A minibinder and its variants against an HTH cro/C1-type protein

The starting design is a helical minibinder of 92 residues that rests its third helix against an HTH cro/C1-type domain-containing protein from Actinomycetes. Its second and fourth helices, and the loop after the third, supply the flanking contacts. Every structure and outcome here is computed, and none is measured.

Target sequence: MPSDPLPAWVLTRRQAVGDAIRAARGRRQLSQEALGELTGLDRKTINRIEQGTHSTLLDHLLLIADALDVPLADLVR

Starting design: GPRRTLEKARDFARRTALRLLRSASPGERAAALARLERFHDRSVAEMAALRPKSREEEREQTRIRAGDLIDMAFLDLDVDVDAIKRELARLL

Modelled complex:
Amino acid sequence: MPSDPLPAWVLTRRQAVGDAIRAARGRRQLSQEALGELTGLDRKTINRIEQGTHSTLLDHLLLIADALDVPLADLVR
Amino acid sequence: GPRRTLEKARDFARRTALRLLRSASPGERAAALARLERFHDRSVAEMAALRPKSREEEREQTRIRAGDLIDMAFLDLDVDVDAIKRELARLL
């Protein structure tokens, strides 16, 4: 598979982005389903983003940051 | 309390996943169960760190995490997740 393996630091950072999204969502008391409704993304997409199992589209991060009312920079540090 | 509620959700998710993965390979079943346990442990830790402002907030945060566990457990399965979450809600 040409896309595998990614360096470990990339996978770690991907998971950190997902973790930041989950924390921000928790502060808003939103389920993954509710965040999906706010962003127009389906629940499975939110779930995968939070788990860091796939490369996340920039557009998805922008929608999520807007829905959670946080700067994108806070999610990707 | 929140710990007991999350444990009920974990136990329910385990039983349901084992039923749905009955035909899966032992490795696939083990990986799915490990993922479930990891997310359960994370939810317990998150609730322990949360410091909710009221009992109502604590219950809502617990309910959200119980539902999230179902979403996590069944991510790659073609099943009616909403029906599973409704069944869990009746058990809690």

The target presents an arginine-rich surface, including R22, R25, R43 and R48, beside a loop carrying Q29 and L30. Each candidate makes its swaps in the best design so far and is compared with it.

The first candidate, D71H, replaces a third-helix aspartate that packs against target R43 and has a backbone hydrogen bond with N47. Predicted affinity is lower. No reliable pose emerges, so it is only an inference that a bulkier, largely neutral ring fits poorly beside the arginine.

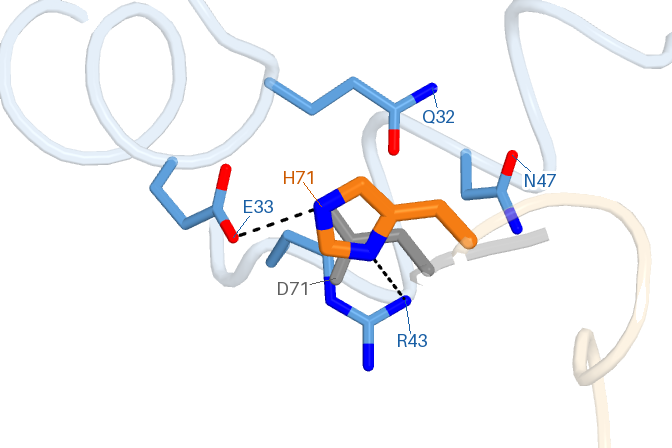
D71H near target Q32, E33, R43 and N47, with the old side chain gray, the new one orange and target residues blue. Only one of the repeated predictions is pictured each time, with dashes for its possible hydrogen bonds; the text goes by what most predictions agree on, which may be fewer bonds.

E46H changes a second-helix glutamate that forms a salt bridge with target R22. The result is a large predicted loss. The binder cannot be placed with confidence, perhaps because R22 loses a countercharge while binder R42 and R65 remain close by.

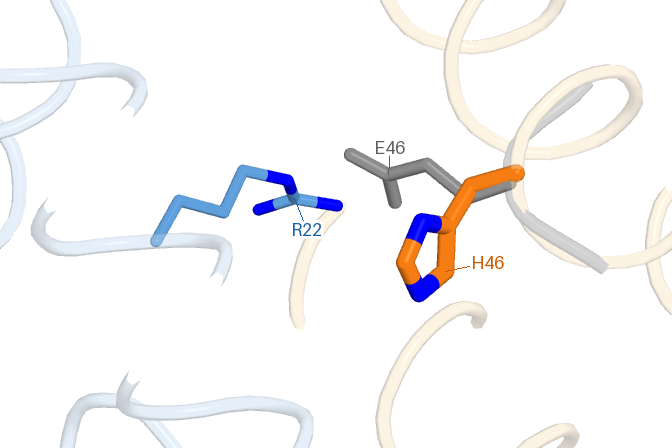
E46H, overlaid on the earlier design's pose, beside target R22.

In the binder's loop, L75Y puts tyrosine in place of a leucine resting on target N47. This candidate underperforms in silico by a wide margin. Its placement is uncertain, though a rigid, hydroxyl-bearing ring may be hard to accommodate here.

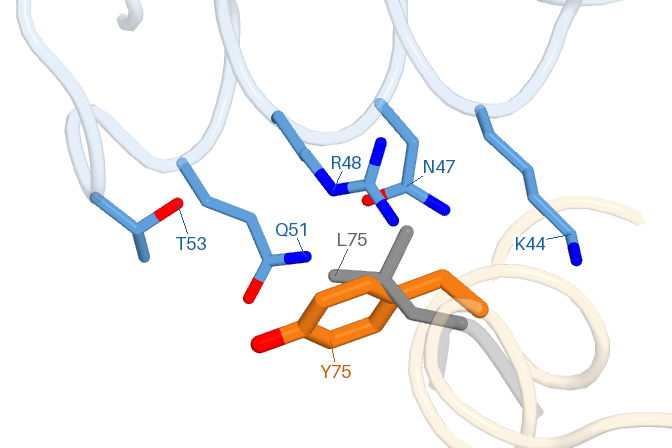
L75Y, overlaid on the earlier design's pose, with target K44, N47, R48, Q51 and T53.

M72D exchanges a third-helix methionine lying against target Q51 for aspartate. It brings a predicted gain and is carried forward. D72 forms a salt bridge with target R22 and a hydrogen bond with N47, suggesting that a carboxylate suits this polar patch better than a hydrophobic chain. Binder R65 no longer sits near target R22, although binder R42 loses its salt bridge to target D19.

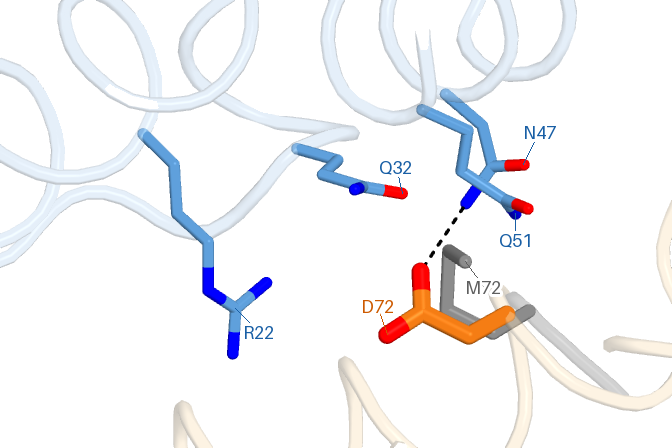
M72D with target R22, Q32, N47 and Q51.

L75G removes the loop leucine's side chain, which now packs against both R43 and N47 of the target. Predicted affinity falls. Glycine only grazes target K44, and new contacts from binder D71 to target Q32 and N47 apparently cannot replace the lost packing.

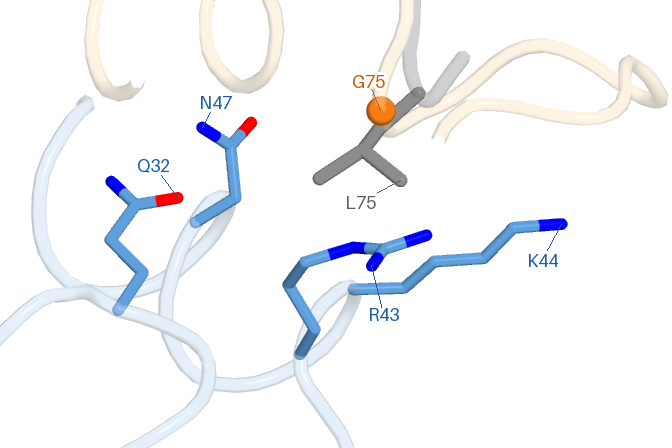
L75G with target Q32, R43, K44 and N47.

L75W substitutes tryptophan for the same leucine on target R43 and N47. The candidate underperforms in silico. The indole spreads over target N47, R48, Q51, T53 and H54 but leaves R43, so leucine's particular fit seems to matter more than the area covered.

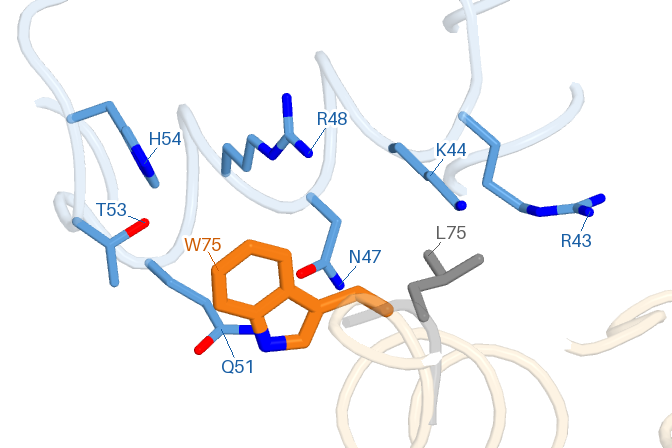
L75W with target R43, K44, N47, R48, Q51, T53 and H54.

R42Q neutralizes a second-helix arginine that lies against target R22 despite their like charges. Predicted affinity is far lower. No dependable pose remains to explain this, but the arginine's packing may be worth more than the repulsion costs.

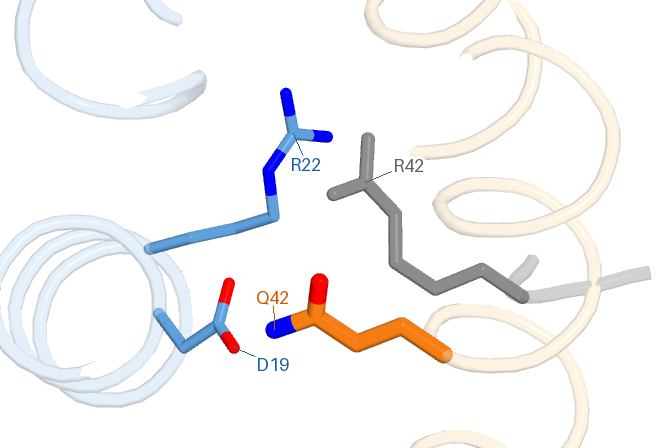
R42Q with target D19 and R22.

D76E lengthens a loop aspartate that, in the best design so far, only brushes target K44 and R48. It outperforms that design in silico and is kept. E76 makes a salt bridge with target R48, plausibly because the extra methylene eases the reach in this setting.

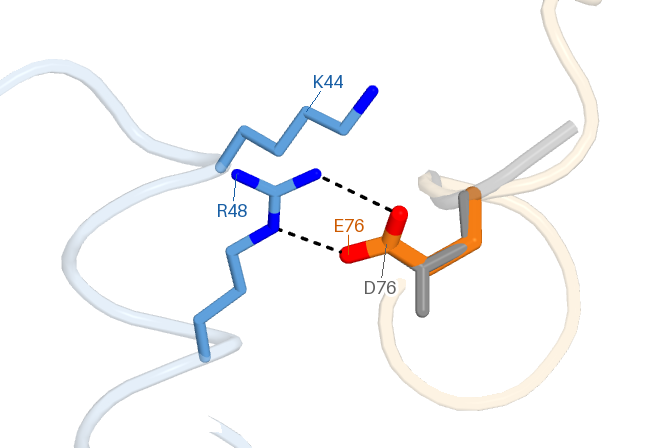
D76E with target K44 and R48.

D71N/K85H alters two neighbors of target R43: binder D71 packs and pairs with it, while K85, on the fourth helix, holds a like charge nearby. The pair yields a predicted gain, and both swaps are retained. N71 still rests on R43 and hydrogen-bonds to target Q32, H85 scarcely meets R43, and binder E46 loses its bridge to target R22. The new hydrogen bond or reduced repulsion could be responsible, but their effects cannot be separated.

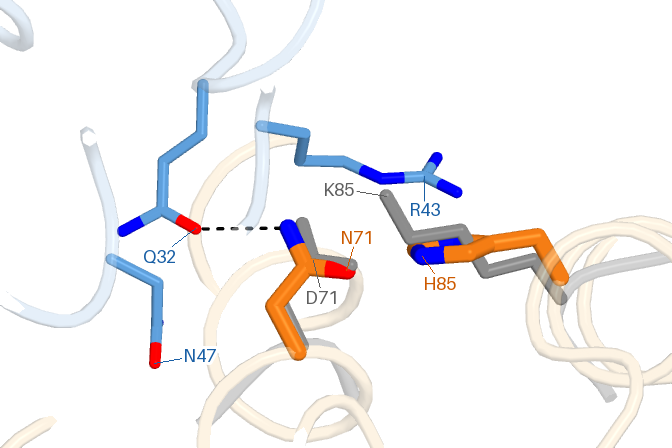
D71N/K85H with target Q32, R43 and N47.

I64H replaces a third-helix isoleucine nestled against the target loop at Q29 and L30. A large predicted loss follows. Histidine shifts to target L30 and S31, and binder Q61 loses its hydrogen bond to the backbone of target G26. The branched hydrophobic side chain probably seats this stretch of helix better than a polar ring.

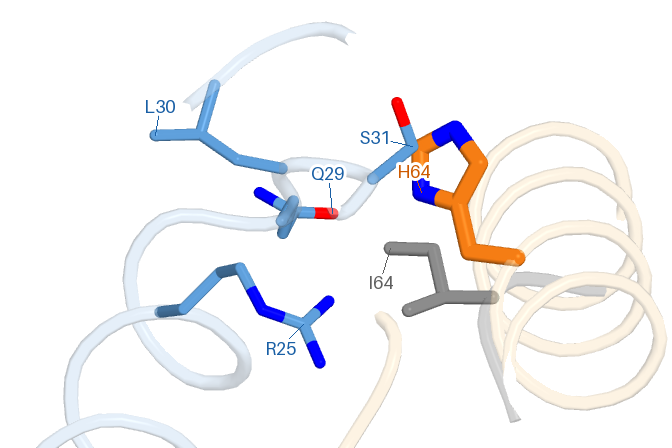
I64H with target R25, Q29, L30 and S31.

R42Y changes the second-helix arginine, which now pairs with target D19 again while lying against R22. Predicted affinity is lower. Tyrosine finds no consistent partner, which, together with the glutamine result, suggests that the position favors arginine's reach and charge.

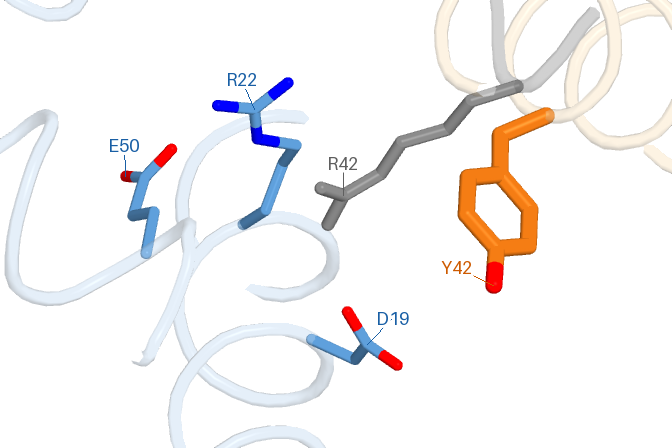
R42Y with target D19, R22 and E50.

D68A trims a third-helix aspartate that packs against target R22 and bridges to both R22 and R25. It underperforms heavily in silico. The complex has no trustworthy pose, consistent with this carboxylate anchoring the binder to the two arginines.

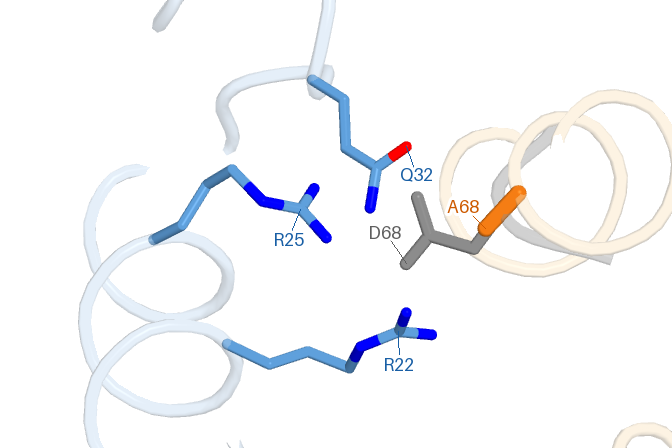
D68A, overlaid on the earlier design's pose, with target R22, R25 and Q32.

E76D shortens the loop glutamate paired with target R48. Predicted affinity is essentially unchanged, and E76 stays. Aspartate makes the same salt bridge here, although binder L75 loses a backbone hydrogen bond with target K44. The earlier gain therefore seems to reflect forming the bridge more than length itself.

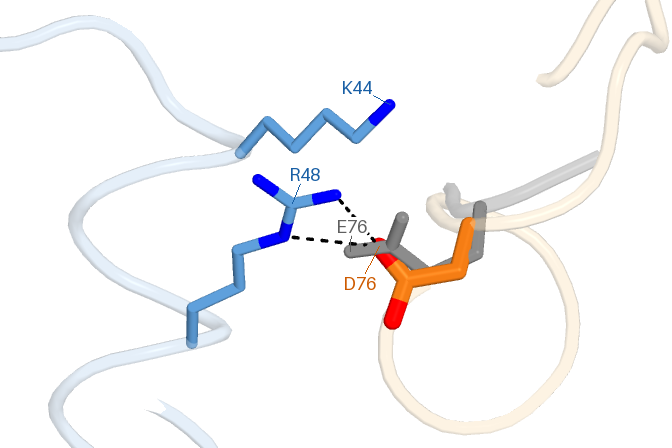
E76D with target K44 and R48.

E57Y/H85Y places tyrosines at two marginal positions, where binder E57, on the third helix, skims target Q29 and binder H85 skims target R43. The predicted loss is large. No reliable pose results, and such faint original contacts neither explain the loss nor show which swap causes it.

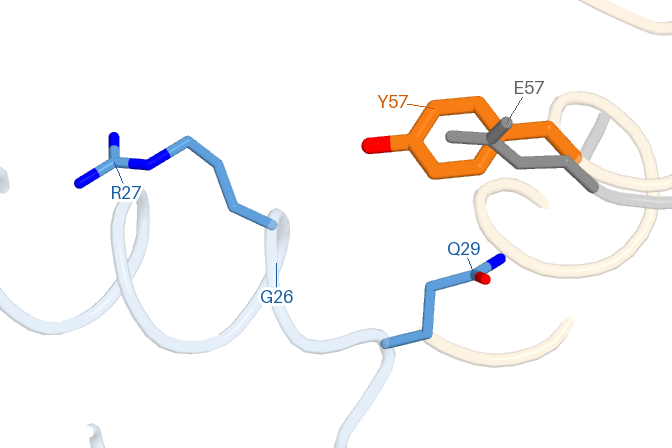
E57Y with target G26, R27 and Q29.

L75G/E76D changes adjacent loop residues. The leucine packs against target R43 and N47 and has a backbone hydrogen bond with K44, while the glutamate pairs with target R48. Predicted affinity drops sharply. D76 keeps its bridge, but G75 hardly reaches K44, and binder R42 loses target D19 as binder E46 regains target R22. The single swaps point to lost leucine packing as the likelier cause, though the combination may add to it.

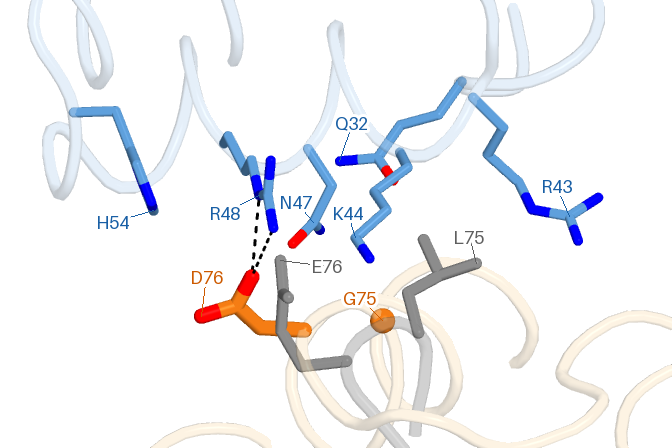
L75G/E76D with target Q32, R43, K44, N47, R48 and H54.

Q61R/N71S replaces the glutamine bonded to the backbone of target G26 and the asparagine contacting target Q32 and R43. This candidate greatly underperforms in silico. R61 merely brushes target G26, R27 and Q29, while S71 keeps the Q32 hydrogen bond without the R43 packing. Binder F39 also leaves target Q51, and binder R65 approaches the like-charged target R25. Either swap could contribute.

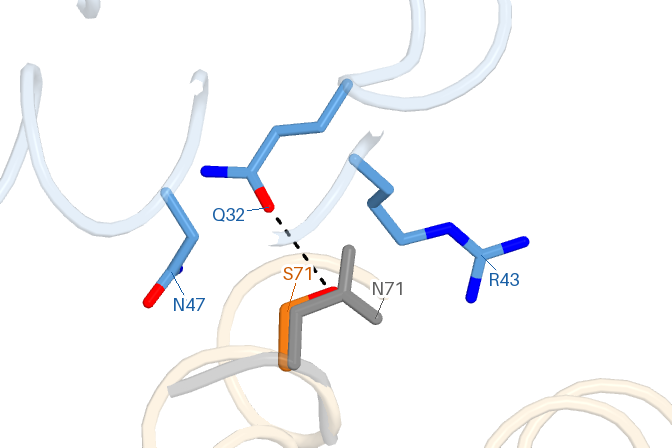
N71S with target Q32, R43 and N47.

D68K/D72I exchanges two third-helix aspartates, the first paired with target R22 and R25, the second bonded to target R22 and N47. The outcome is a large predicted loss. The binder has no well-defined placement, as might be expected when a positive charge and a hydrophobic group face arginines in place of two acids.

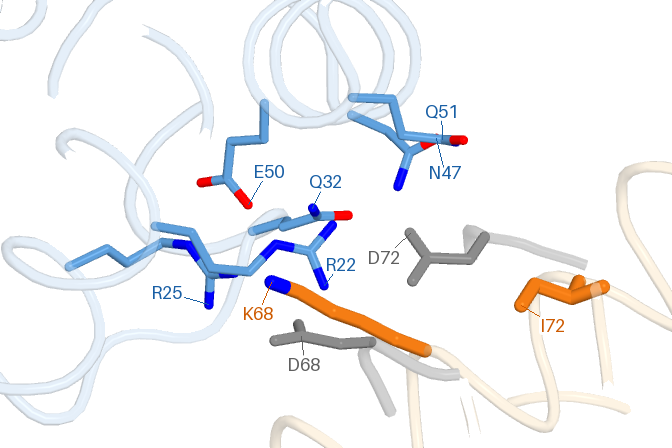
D68K/D72I, overlaid on the earlier design's pose, with target R22, R25, Q32, N47, E50 and Q51.

E57I swaps the glutamate that lightly touches target Q29 for isoleucine. Predicted affinity is much lower. Isoleucine touches Q29 just as lightly, and binder L75 adds packing against target K44, so the contacts do not account for the result.

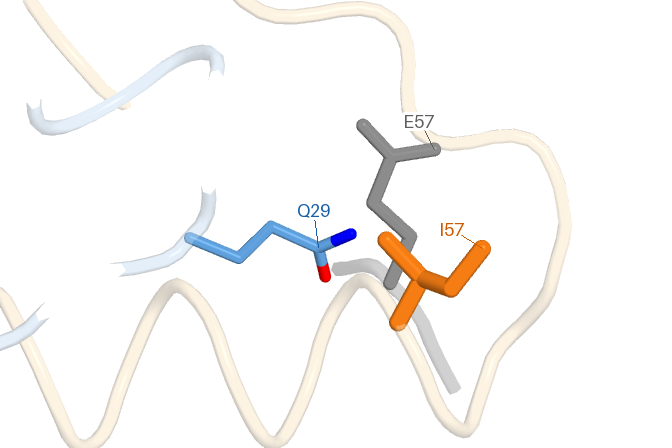
E57I beside target Q29.

The best design overall carries D71N/M72D/D76E/K85H, and its predicted affinity is far higher than that of the start, with a confidently modelled interface.

Final design: GPRRTLEKARDFARRTALRLLRSASPGERAAALARLERFHDRSVAEMAALRPKSREEEREQTRIRAGDLINDAFLELDVDVDAIHRELARLL

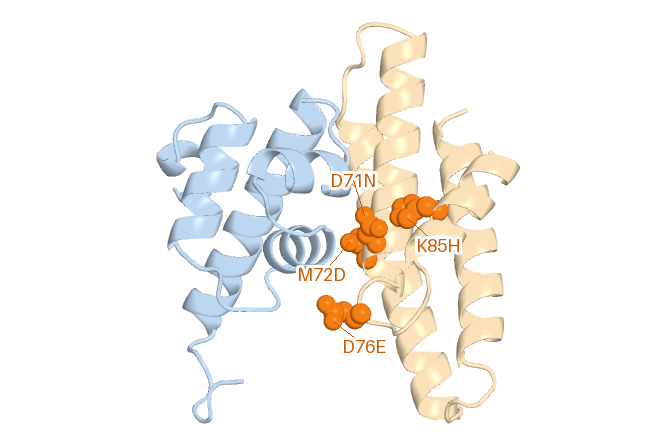
The final complex, with the target pale blue, the binder pale orange and side chains that differ from the start as orange spheres.

Against this target, the predictions favor acidic side chains placed to meet its arginines: aspartates at binder positions 68 and 72 for the R22 and R25 patch, and either acid at 76 provided it reaches R48. Aliphatic packing flanks the two aspartates, with binder I64 on target Q29 and L30 and binder L75 on target R43 and N47. Arginine is preferred at binder position 42, near target D19 and R22. Hydrogen bonds from binder Q61 and N71 to target G26 and Q32, and histidine at binder position 85, belong to the favored design, though their separate worth is unresolved.

The predictions disfavor removing or reversing the central negative charges, placing glycine or an aromatic ring at binder position 75, introducing histidine at 46, 64 or 71, and replacing binder E57 with isoleucine despite its slight contact with the target.